# Replacements in a minibinder against YqeC

The binder covered a surface made mostly of loops on YqeC, a selenium-dependent hydroxylase accessory protein from Bacillota. A proline-rich stretch ran through this surface, with polar and charged residues around it.

Target sequence: MEFSKALGVTPGITALIGSGGKTSLQNRLAAELRARGWVILCTTTHIMPPPGLRTLQNASAGEVRRVLETDGAVCVGELGDDGRLHPPVLPIAELVPLADYLIIEADGSKRLPLKAHESFEPVIPPGTARTVCVVGLTGLGRLIAEAVHRPELFAALAHCGADEPATPERVARVLNAEALADIYYLNQADVAGEGAARALAALLERPALWGSIQKGEITC

Starting sequence of the 86-residue, three-helix minibinder: QELLSATEQRRQRTYVFEQWKLYKEGEVSKEKMLELLKEYEEQVRYLVKEAEEAAEDDDDDDLEAASAYRMYLKRVKQMLKEVESQ

The predicted pose of the binder on its target:
Amino acid sequence: MEFSKALGVTPGITALIGSGGKTSLQNRLAAELRARGWVILCTTTHIMPPPGLRTLQNASAGEVRRVLETDGAVCVGELGDDGRLHPPVLPIAELVPLADYLIIEADGSKRLPLKAHESFEPVIPPGTARTVCVVGLTGLGRLIAEAVHRPELFAALAHCGADEPATPERVARVLNAEALADIYYLNQADVAGEGAARALAALLERPALWGSIQKGEITC
Amino acid sequence: QELLSATEQRRQRTYVFEQWKLYKEGEVSKEKMLELLKEYEEQVRYLVKEAEEAAEDDDDDDLEAASAYRMYLKRVKQMLKEVESQ
């Protein structure tokens, strides 16, 4: 089963939020979707550039269109001194009519498996059709202070201390209180165990799938 | 003035830009479009402030968020100016 179909990705903007594998999911979705239409990858924050696509900097709509005609997919953004890709100079609203799918990474996670969101996060483009929240299952059972981006905020939402473990119940309490996504993908179930993935998924108030992006696995 | 939750913010953004498309097609009144854009502008101003205050600790994600909301604020002001000139 394809990730794009399982996650309900449709033409237009899909935003990826959360933690624990957003860039890998972005790349997987682009690979699947370029068989069905033109795909643009970008970010509203900063990401590592995707290794299998041309990255256009300071691009015009015409340049983006020409690369799409040749390659079927393109990454658009501005490479910084830190080696990371930043948002494109061409506004995302102007990218929308150029492609069938825009796959956008919409927040940062400090490369930690779990996170909570400030009031100004995620940075979702207007008109986004679908929002997917990635959850890193490798964070389960670890101390919130060690495994979670914005650990004090997470602990407050979970009604516990940051010196306590990120149990499935606590993670679910945070995700349900935030209510930011249309669907969750619980990543790295192969490492964390399907029992933990199933337990977390059962506590979420919105649809959830689990598996391994790296292994191409999807279970519900 | 109260900042909307992230979920409410997403719904507002979606609705405002859907109504903008209809306004450009003549299906939304000038008065309604101005009201929506002014409400949205107020929320975006709060988001800029919140992200800028968080970015005082030099957090790259917070700086990028502040930059994005400043760009959205500029766009909302352009849309308001367009509607007011009609």
């Amino acid at each position: 089963m394809e990730f794009s179909k399982a996650l309900g990705v449709t033409p237009g903007i899909t935003a990826l939020i959360g933690s624990g594998g957003k860039t890998s999911l972005q790349n997987r979705l682009a690979a699947e979707l370029r068989a069905r239409g033109w795909v643009i990858l970008c970010t509203t924050t900063h990401i590592m550039p995707p290794p299998g696509l041309r990255t256009l900097q300071n691009a015009s709509a015409g340049e983006v269109r020409r690369v799409l005609e040749t390659d079927g997919a393109v990454c658009v953004g501005e490479l910084g001194d830190d080696g990371r890709l930043h948002p494109p100079v061409l506004p995302i609203a102007e990218l929308v009519p150029l492609a069938d799918y825009l796959i956008i990474e919409a927040d940062g996670s400090k490369r930690l498996p779990l996170k909570a969101h400030e009031s100004f996060e995620p940075v979702i483009p207007p008109g986004t059709a679908r929002t997917v929240c990635v959850v890193g299952l490798t964070g389960l059972g670890r101390l919130i202070a060690e495994a979670v981006h914005r650990p004090e905020l997470f602990a407050a939402l979970a009604h516990c201390g940051a010196d306590e473990p990120a149990t499935p119940e606590r993670v679910a309490r945070v995700l349900n209180a935030e209510a930011l996504a249309d669907i969750y993908y619980l990543n790295q179930a192969d490492v964390a165990g399907e029992g933990a993935a199933r337990a977390l998924a059962a506590l979420l108030e919105r649809p959830a799938l689990w598996g391994s992006i790296q292994k191409g696995e999807i279970t519900c | 003035q109260e900042l909307l939750s992230a979920t409410e913010q997403r719904r507002q953004r979606t609705y405002v830009f859907e109504q903008w498309k209809l306004y450009k097609e003549g299906e939304v009144s000038k008065e309604k479009m101005l009201e929506l854009l002014k409400e949205y502008e107020e929320q975006v101003r709060y988001l800029v402030k919140e992200a800028e205050e968080a970015a005082e600790d030099d957090d790259d994600d917070d700086l990028e968020a502040a930059s994005a909301y400043r760009m959205y604020l500029k766009r909302v002001k352009q849309m308001l100016k367009e509607v007011e000139s009609q």

All structures and binding effects described here were predicted by computation, and none was measured in an experiment. Each mutant was compared with its parent, the best design at that point.

## E to Q at position 64

The first mutant removed a negative charge from binder helix 3. The starting design had no reliable placement on the target, so E64 had no assignable partners. The predicted effect was negative. The mutant could not be placed reliably either, leaving no contacts to explain the loss.

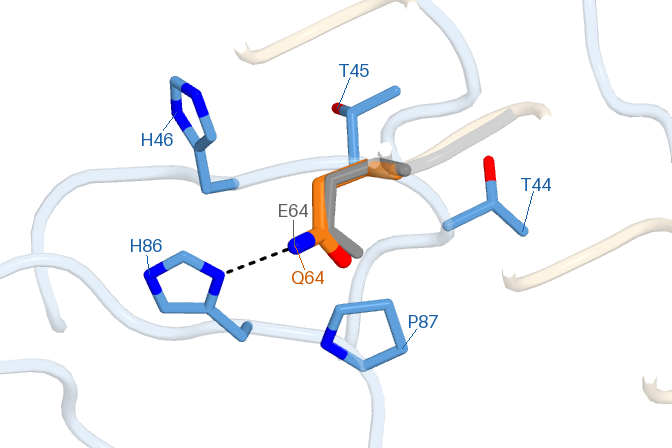
E to Q at binder position 64, with the old side chain in gray, the new one in orange, and target T44, T45, H46, H86 and P87 in blue. Only one of the repeated predictions is pictured each time, with dashes for its possible hydrogen bonds; the text counts only contacts that most of the models share.

## Y to T at position 72

A small, branched side chain replaced the aromatic Y72 of helix 3, whose contacts were unknown. Predicted affinity decreased, and the binding mode remained uncertain. Losing the ring may have mattered, as may threonine's weaker tendency to form helices.

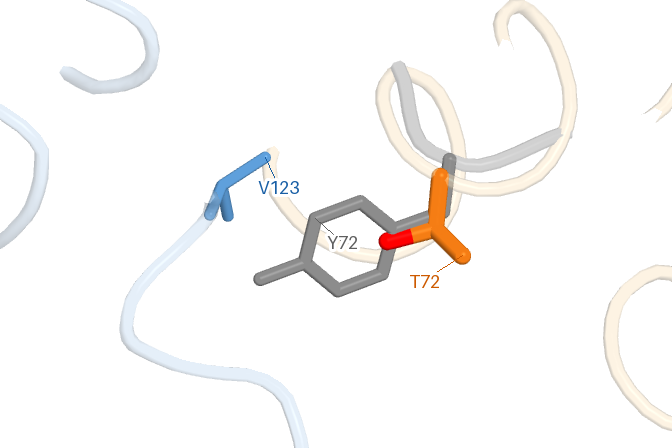
Y to T at position 72 near target V123, with the old binder laid onto the new pose.

## E to H at position 50

In helix 2, E50 had no established partner when it was exchanged for histidine. Predicted binding was reduced. No dependable arrangement of the complex emerged, so the cause stayed open.

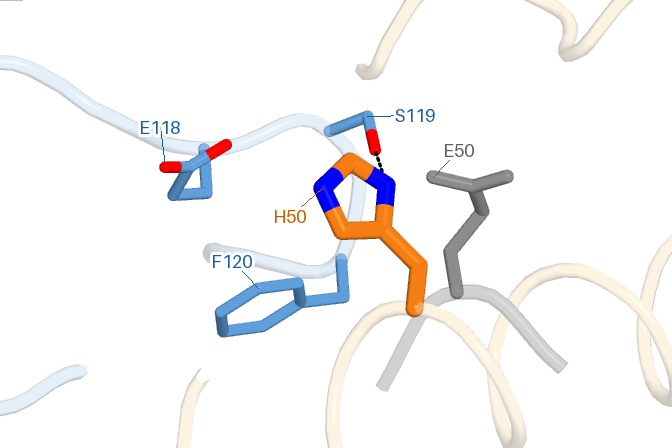
E to H at position 50, with target E118, S119 and F120.

## E to A at position 64

This replacement cut the parent's E64, with its undefined contacts, back to a methyl group. Predicted binding was essentially unchanged, and the parent was kept. Placement was again uncertain, though alanine's preference for helices may have offset a cost that glutamine did not.

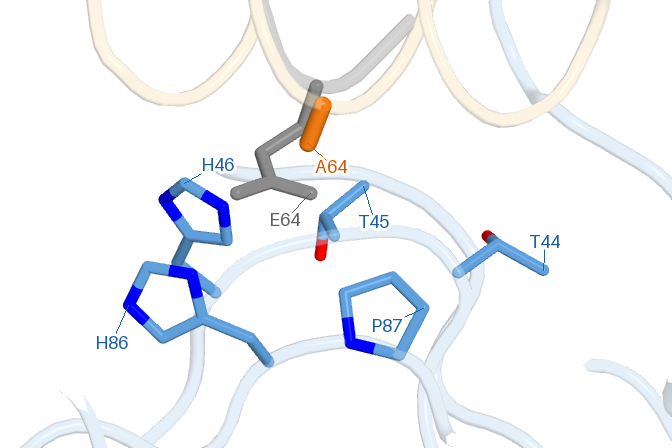
E to A at position 64, with target T44, T45, H46, H86 and P87.

## Y to Q at position 72

Y72, whose partners could not be assigned, gave way to a flexible amide. Predicted affinity was lower, and the mutant found no clear position on the target. Since glutamine suits helices well, the missing ring seemed a likelier explanation for both this result and the threonine one.

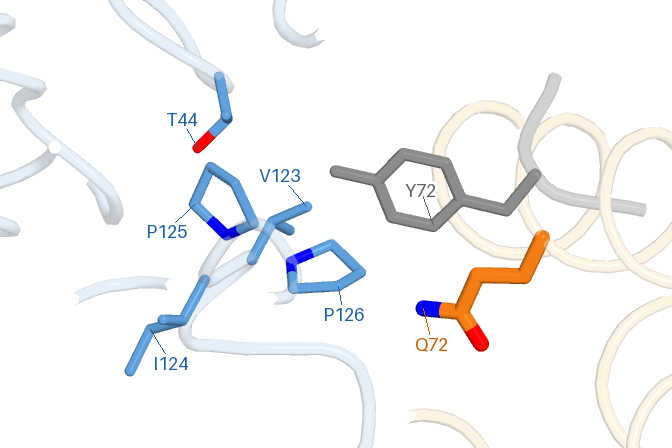
Y to Q at position 72, with target T44 and V123 through P126.

## E to L at position 50

Hydrophobic leucine took the place of E50, for which the parent offered no trustworthy contacts. The predicted effect was negative. The complex remained poorly defined, but the two replacements here suggested that glutamate supplied something neither histidine nor leucine could.

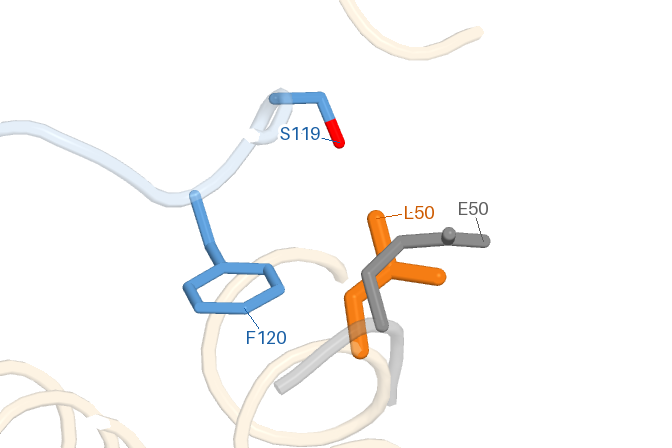
E to L at position 50, beside target S119 and F120.

## D to A at position 62

Alanine replaced D62, the last of six consecutive aspartates, near the start of helix 3. The aspartate's partners were unknown. Predicted affinity increased, and this mutant became the parent.

The binder now had a credible placement, with A62 against target F120. A methyl group probably suited that aromatic ring better than a carboxylate, which is costly to remove from water. Alanine may also have steadied the helix and eased repulsion within the acidic run.

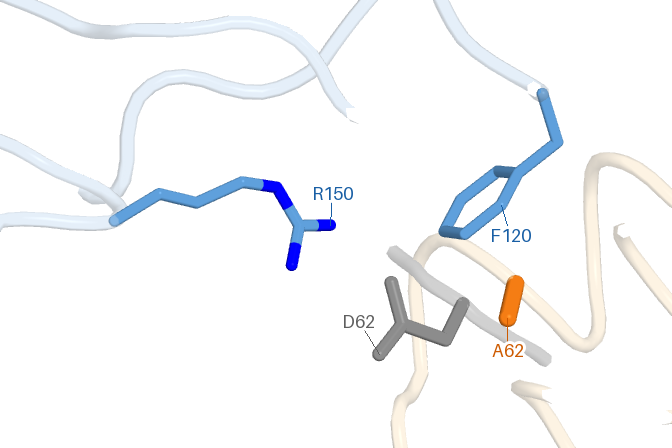
D to A at position 62, with target F120 and R150.

## M to Q at position 71

M71 of helix 3 rested against target P91 and was exchanged for a polar residue of similar length. Predicted affinity stayed about level, so methionine was retained. Q71 also lay against P91, and binder R75 gained a contact with target A93. The P91 contact apparently did not require a hydrophobic tip.

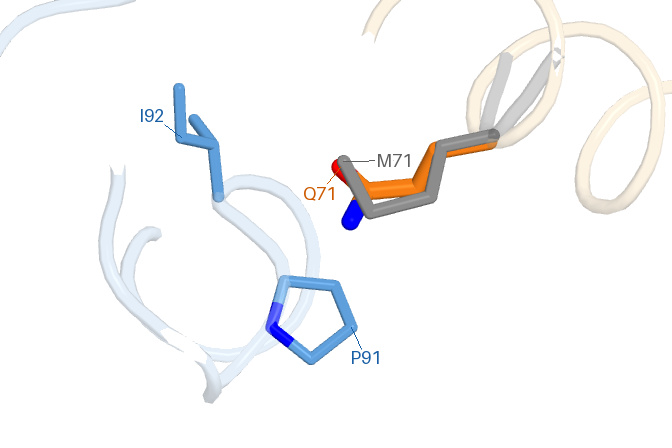
M to Q at position 71, with target P91 and I92.

## A to Y at position 62

A large aromatic side chain replaced A62, which sat against target F120. Predicted binding was greatly reduced, and the binder lost its well-defined placement. Tyrosine probably needed more room than this spot allowed. Together with the aspartate result, this pointed to a preference for a small, uncharged residue.

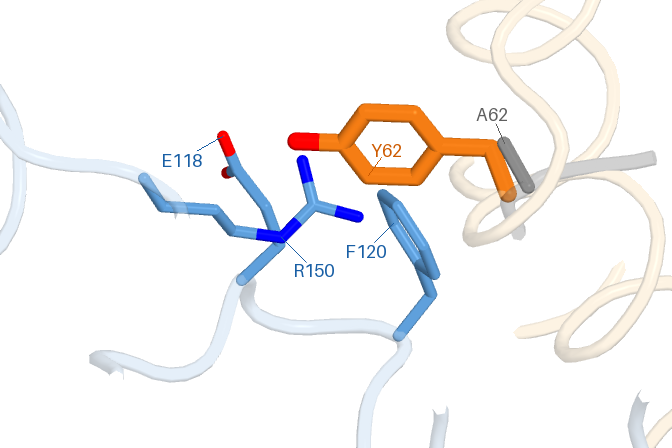
A to Y at position 62 near target E118, F120 and R150, with the mutant laid onto the parent's pose.

## D to G at position 61

This mutant removed the side chain of D61 at the start of helix 3. The aspartate formed a hydrogen bond to target H149 and a salt bridge with R150, but lay near the similarly charged E121. The predicted effect was roughly neutral, and D61 stayed.

G61 only grazed target T45, H46 and F120. Binder D60 gained a contact with target K110, while binder D59 met target F120 and approached the acidic E118. These adjustments, with relief from E121, may have balanced the lost bonds.

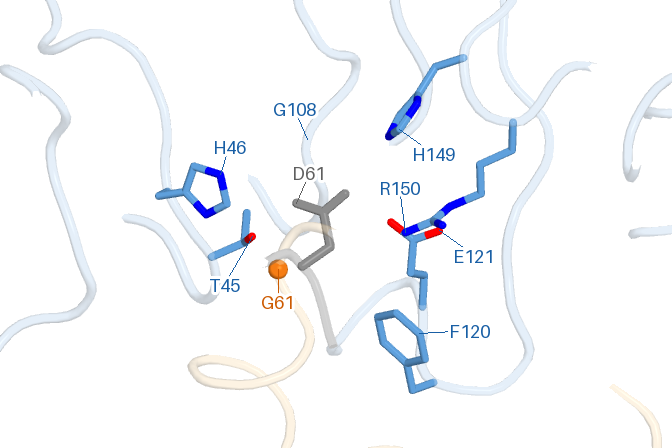
D to G at position 61, with target T45, H46, F120, E121, H149 and R150.

## R to Q at position 75

R75 in helix 3 had no consistent contact with the target and was changed to the shorter, neutral glutamine. Predicted binding improved, and the replacement was carried forward.

Q75 brushed target A93 and P126, and binder T14 gained a hydrogen bond to the backbone of target T128. Removing a long, charged side chain may have let the helix settle beside these nonpolar residues.

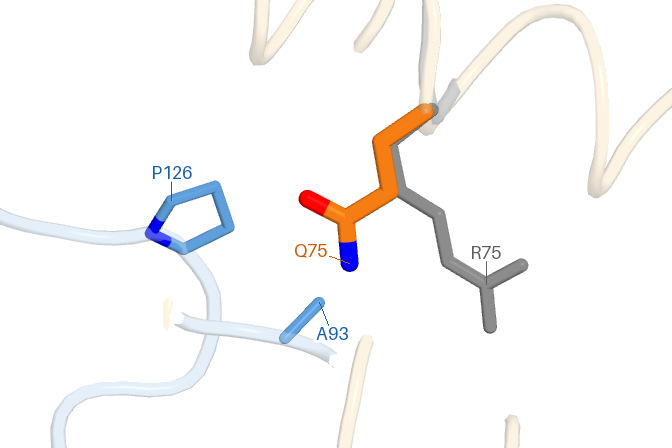
R to Q at position 75, with target A93 and P126.

## Y to F at position 72

In this parent, Y72 lay against target P125 and P126. Phenylalanine kept its ring and removed only the hydroxyl. Predicted affinity was higher, making this mutant the new parent.

F72 contacted target V123 and I124 as well as both prolines. Binder Q75 settled more firmly against target A93 and P126, although the bond from binder T14 to target T128 was lost. The patch seemed to favor a ring without a polar tip, consistent with the earlier threonine and glutamine results.

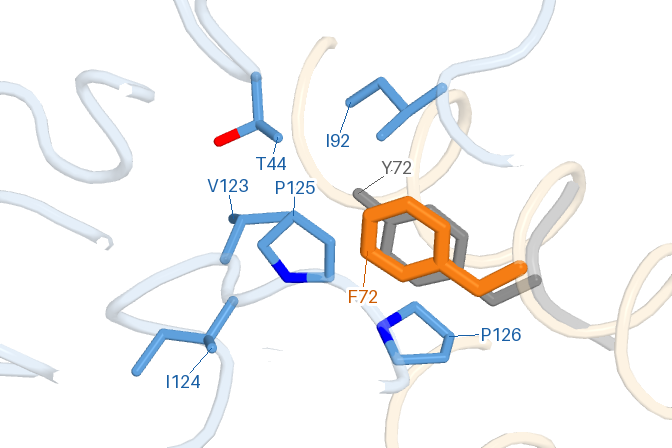
Y to F at position 72, with target T44, I92 and V123 through P126.

## V to A at position 83

Near the end of helix 3, V83 made no lasting contact with the target. Shortening it to alanine lowered predicted affinity. A83 had no steady partner either, but binder E64 lost its packing against target H46. The effect was presumably indirect, perhaps arising from looser packing among the binder's own helices.

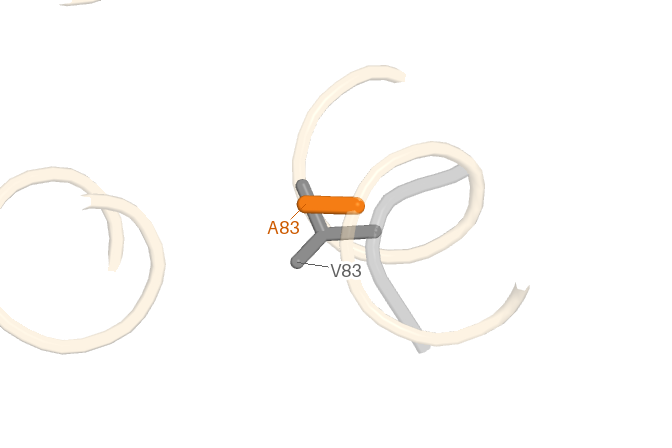
V to A at position 83, with no target residue close enough to be drawn.

## D to E at position 60

This replacement lengthened D60, which had no regular target partner at the start of helix 3, while keeping its charge. Predicted binding was about the same, and the parent was kept. E60 also failed to engage the target, which probably made the two acids interchangeable.

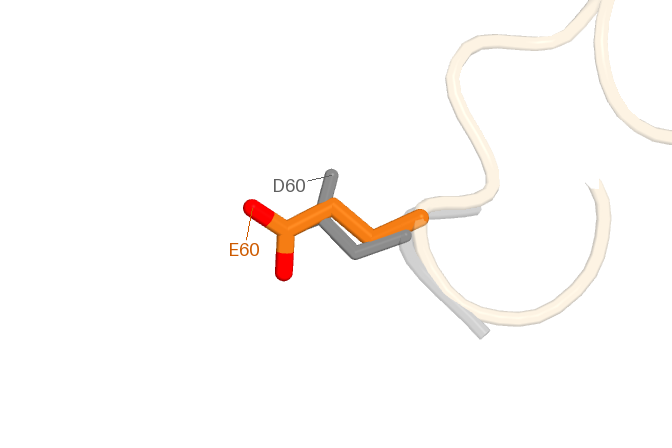
D to E at position 60, with no target residue near enough to show.

## A to I at position 68

A68 in helix 3 lightly touched target T44 and V123, and isoleucine added branched bulk there. The predicted effect was strongly negative.

I68 pressed against target T44, P87 and V123, and binder E64 also reached P87. Elsewhere, binder R10 lost its hydrogen bond to the backbone of target A179 and its contact with A181, while binder Y40 left target P126. The larger side chain probably acted as a wedge, gaining local contacts at the expense of the wider fit.

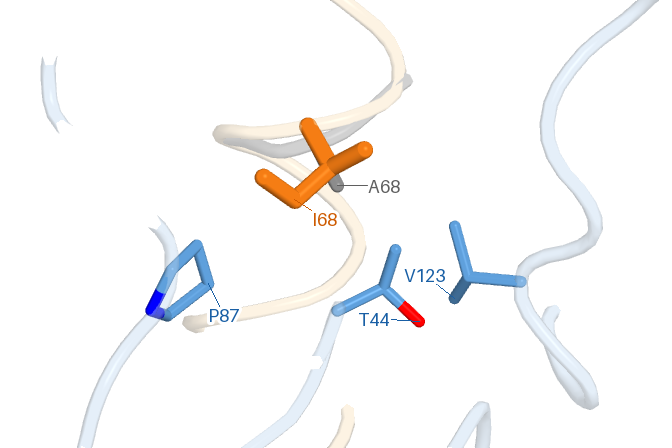
A to I at position 68, with target T44, P87 and V123.

## R to Q at position 10

Glutamine replaced R10 in helix 1. The arginine formed a salt bridge with target D182, hydrogen-bonded to the backbone of A179 and lay along L180 and A181, though close to the positive R206. Predicted affinity decreased.

Q10 made hydrogen bonds to target D182 and R206 but kept none of the other interactions. Arginine's reach and charge were apparently worth more than relief from the nearby repulsion.

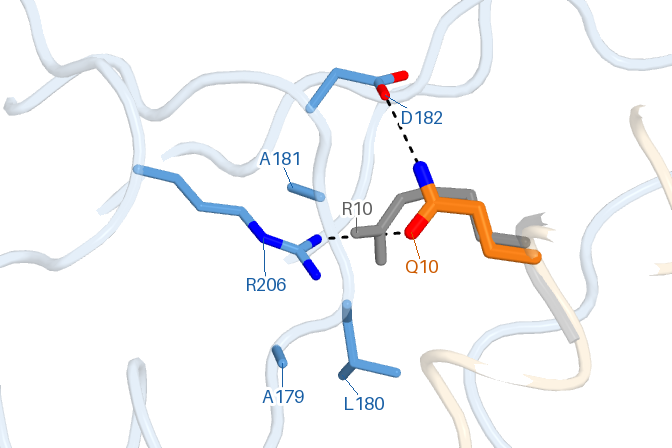
R to Q at position 10, with target A179 through D182 and R206.

## A to L at position 6

A6, one turn from R10 in helix 1, touched target L180 and was enlarged to leucine. Predicted binding was reduced.

L6 kept L180 and added target S119, while binder E64 gained packing against target H86. However, binder R10 lost its hold on target A179 and A181. As at position 68, extra bulk seemed to displace more useful interactions.

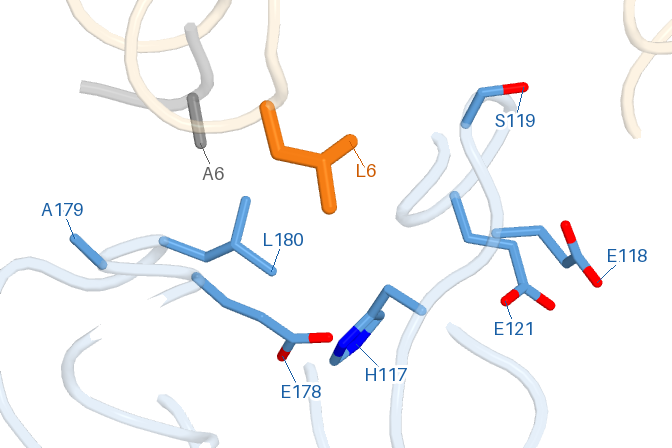
A to L at position 6, with target H117, E118, S119, E121 and E178 through L180.

## The design carrying replacements at positions 62, 72 and 75

The best design combined D to A at position 62, Y to F at position 72 and R to Q at position 75. Its predicted affinity was far higher than that of the starting design, and its interface was modelled with confidence.

Final sequence: QELLSATEQRRQRTYVFEQWKLYKEGEVSKEKMLELLKEYEEQVRYLVKEAEEAAEDDDDDALEAASAYRMFLKQVKQMLKEVESQ

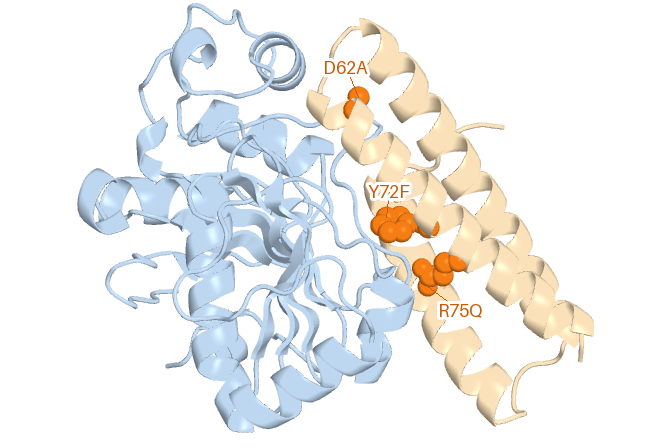
The whole final complex, with the target in pale blue, the binder in pale orange and side chains that differ from the start as orange spheres.

The predictions favored a close, largely nonpolar fit along the target loop from F120 to G127. Binder A51, A54, A62, A65 and Y69 gathered around target F120, and position 62 did better with alanine than with an acid or a large ring. Target V123 through P126 favored phenylalanine at binder position 72, with neutral glutamine preferred over arginine at 75. Binder R13, F17 and Y40 also met this loop, but like A51, A54, A65 and Y69, they were never varied.

Around that center, the predictions favored keeping arginine at binder position 10, facing target A179 through D182. Binder E50 hydrogen-bonded to target S119, and binder E64 to target H46 and H86, although both were varied only before the binder had a clear placement, and alanine was tolerated at 64. Positions 60, 61 and 71 each accepted the one alternative tried.

The changes to avoid, on these predictions, were added bulk at binder positions 6, 62 and 68, a polar side chain in place of the ring at 72, and trimming V83 away from the interface. Small side chains at the closest approaches appeared to let the aromatic and polar contacts form together.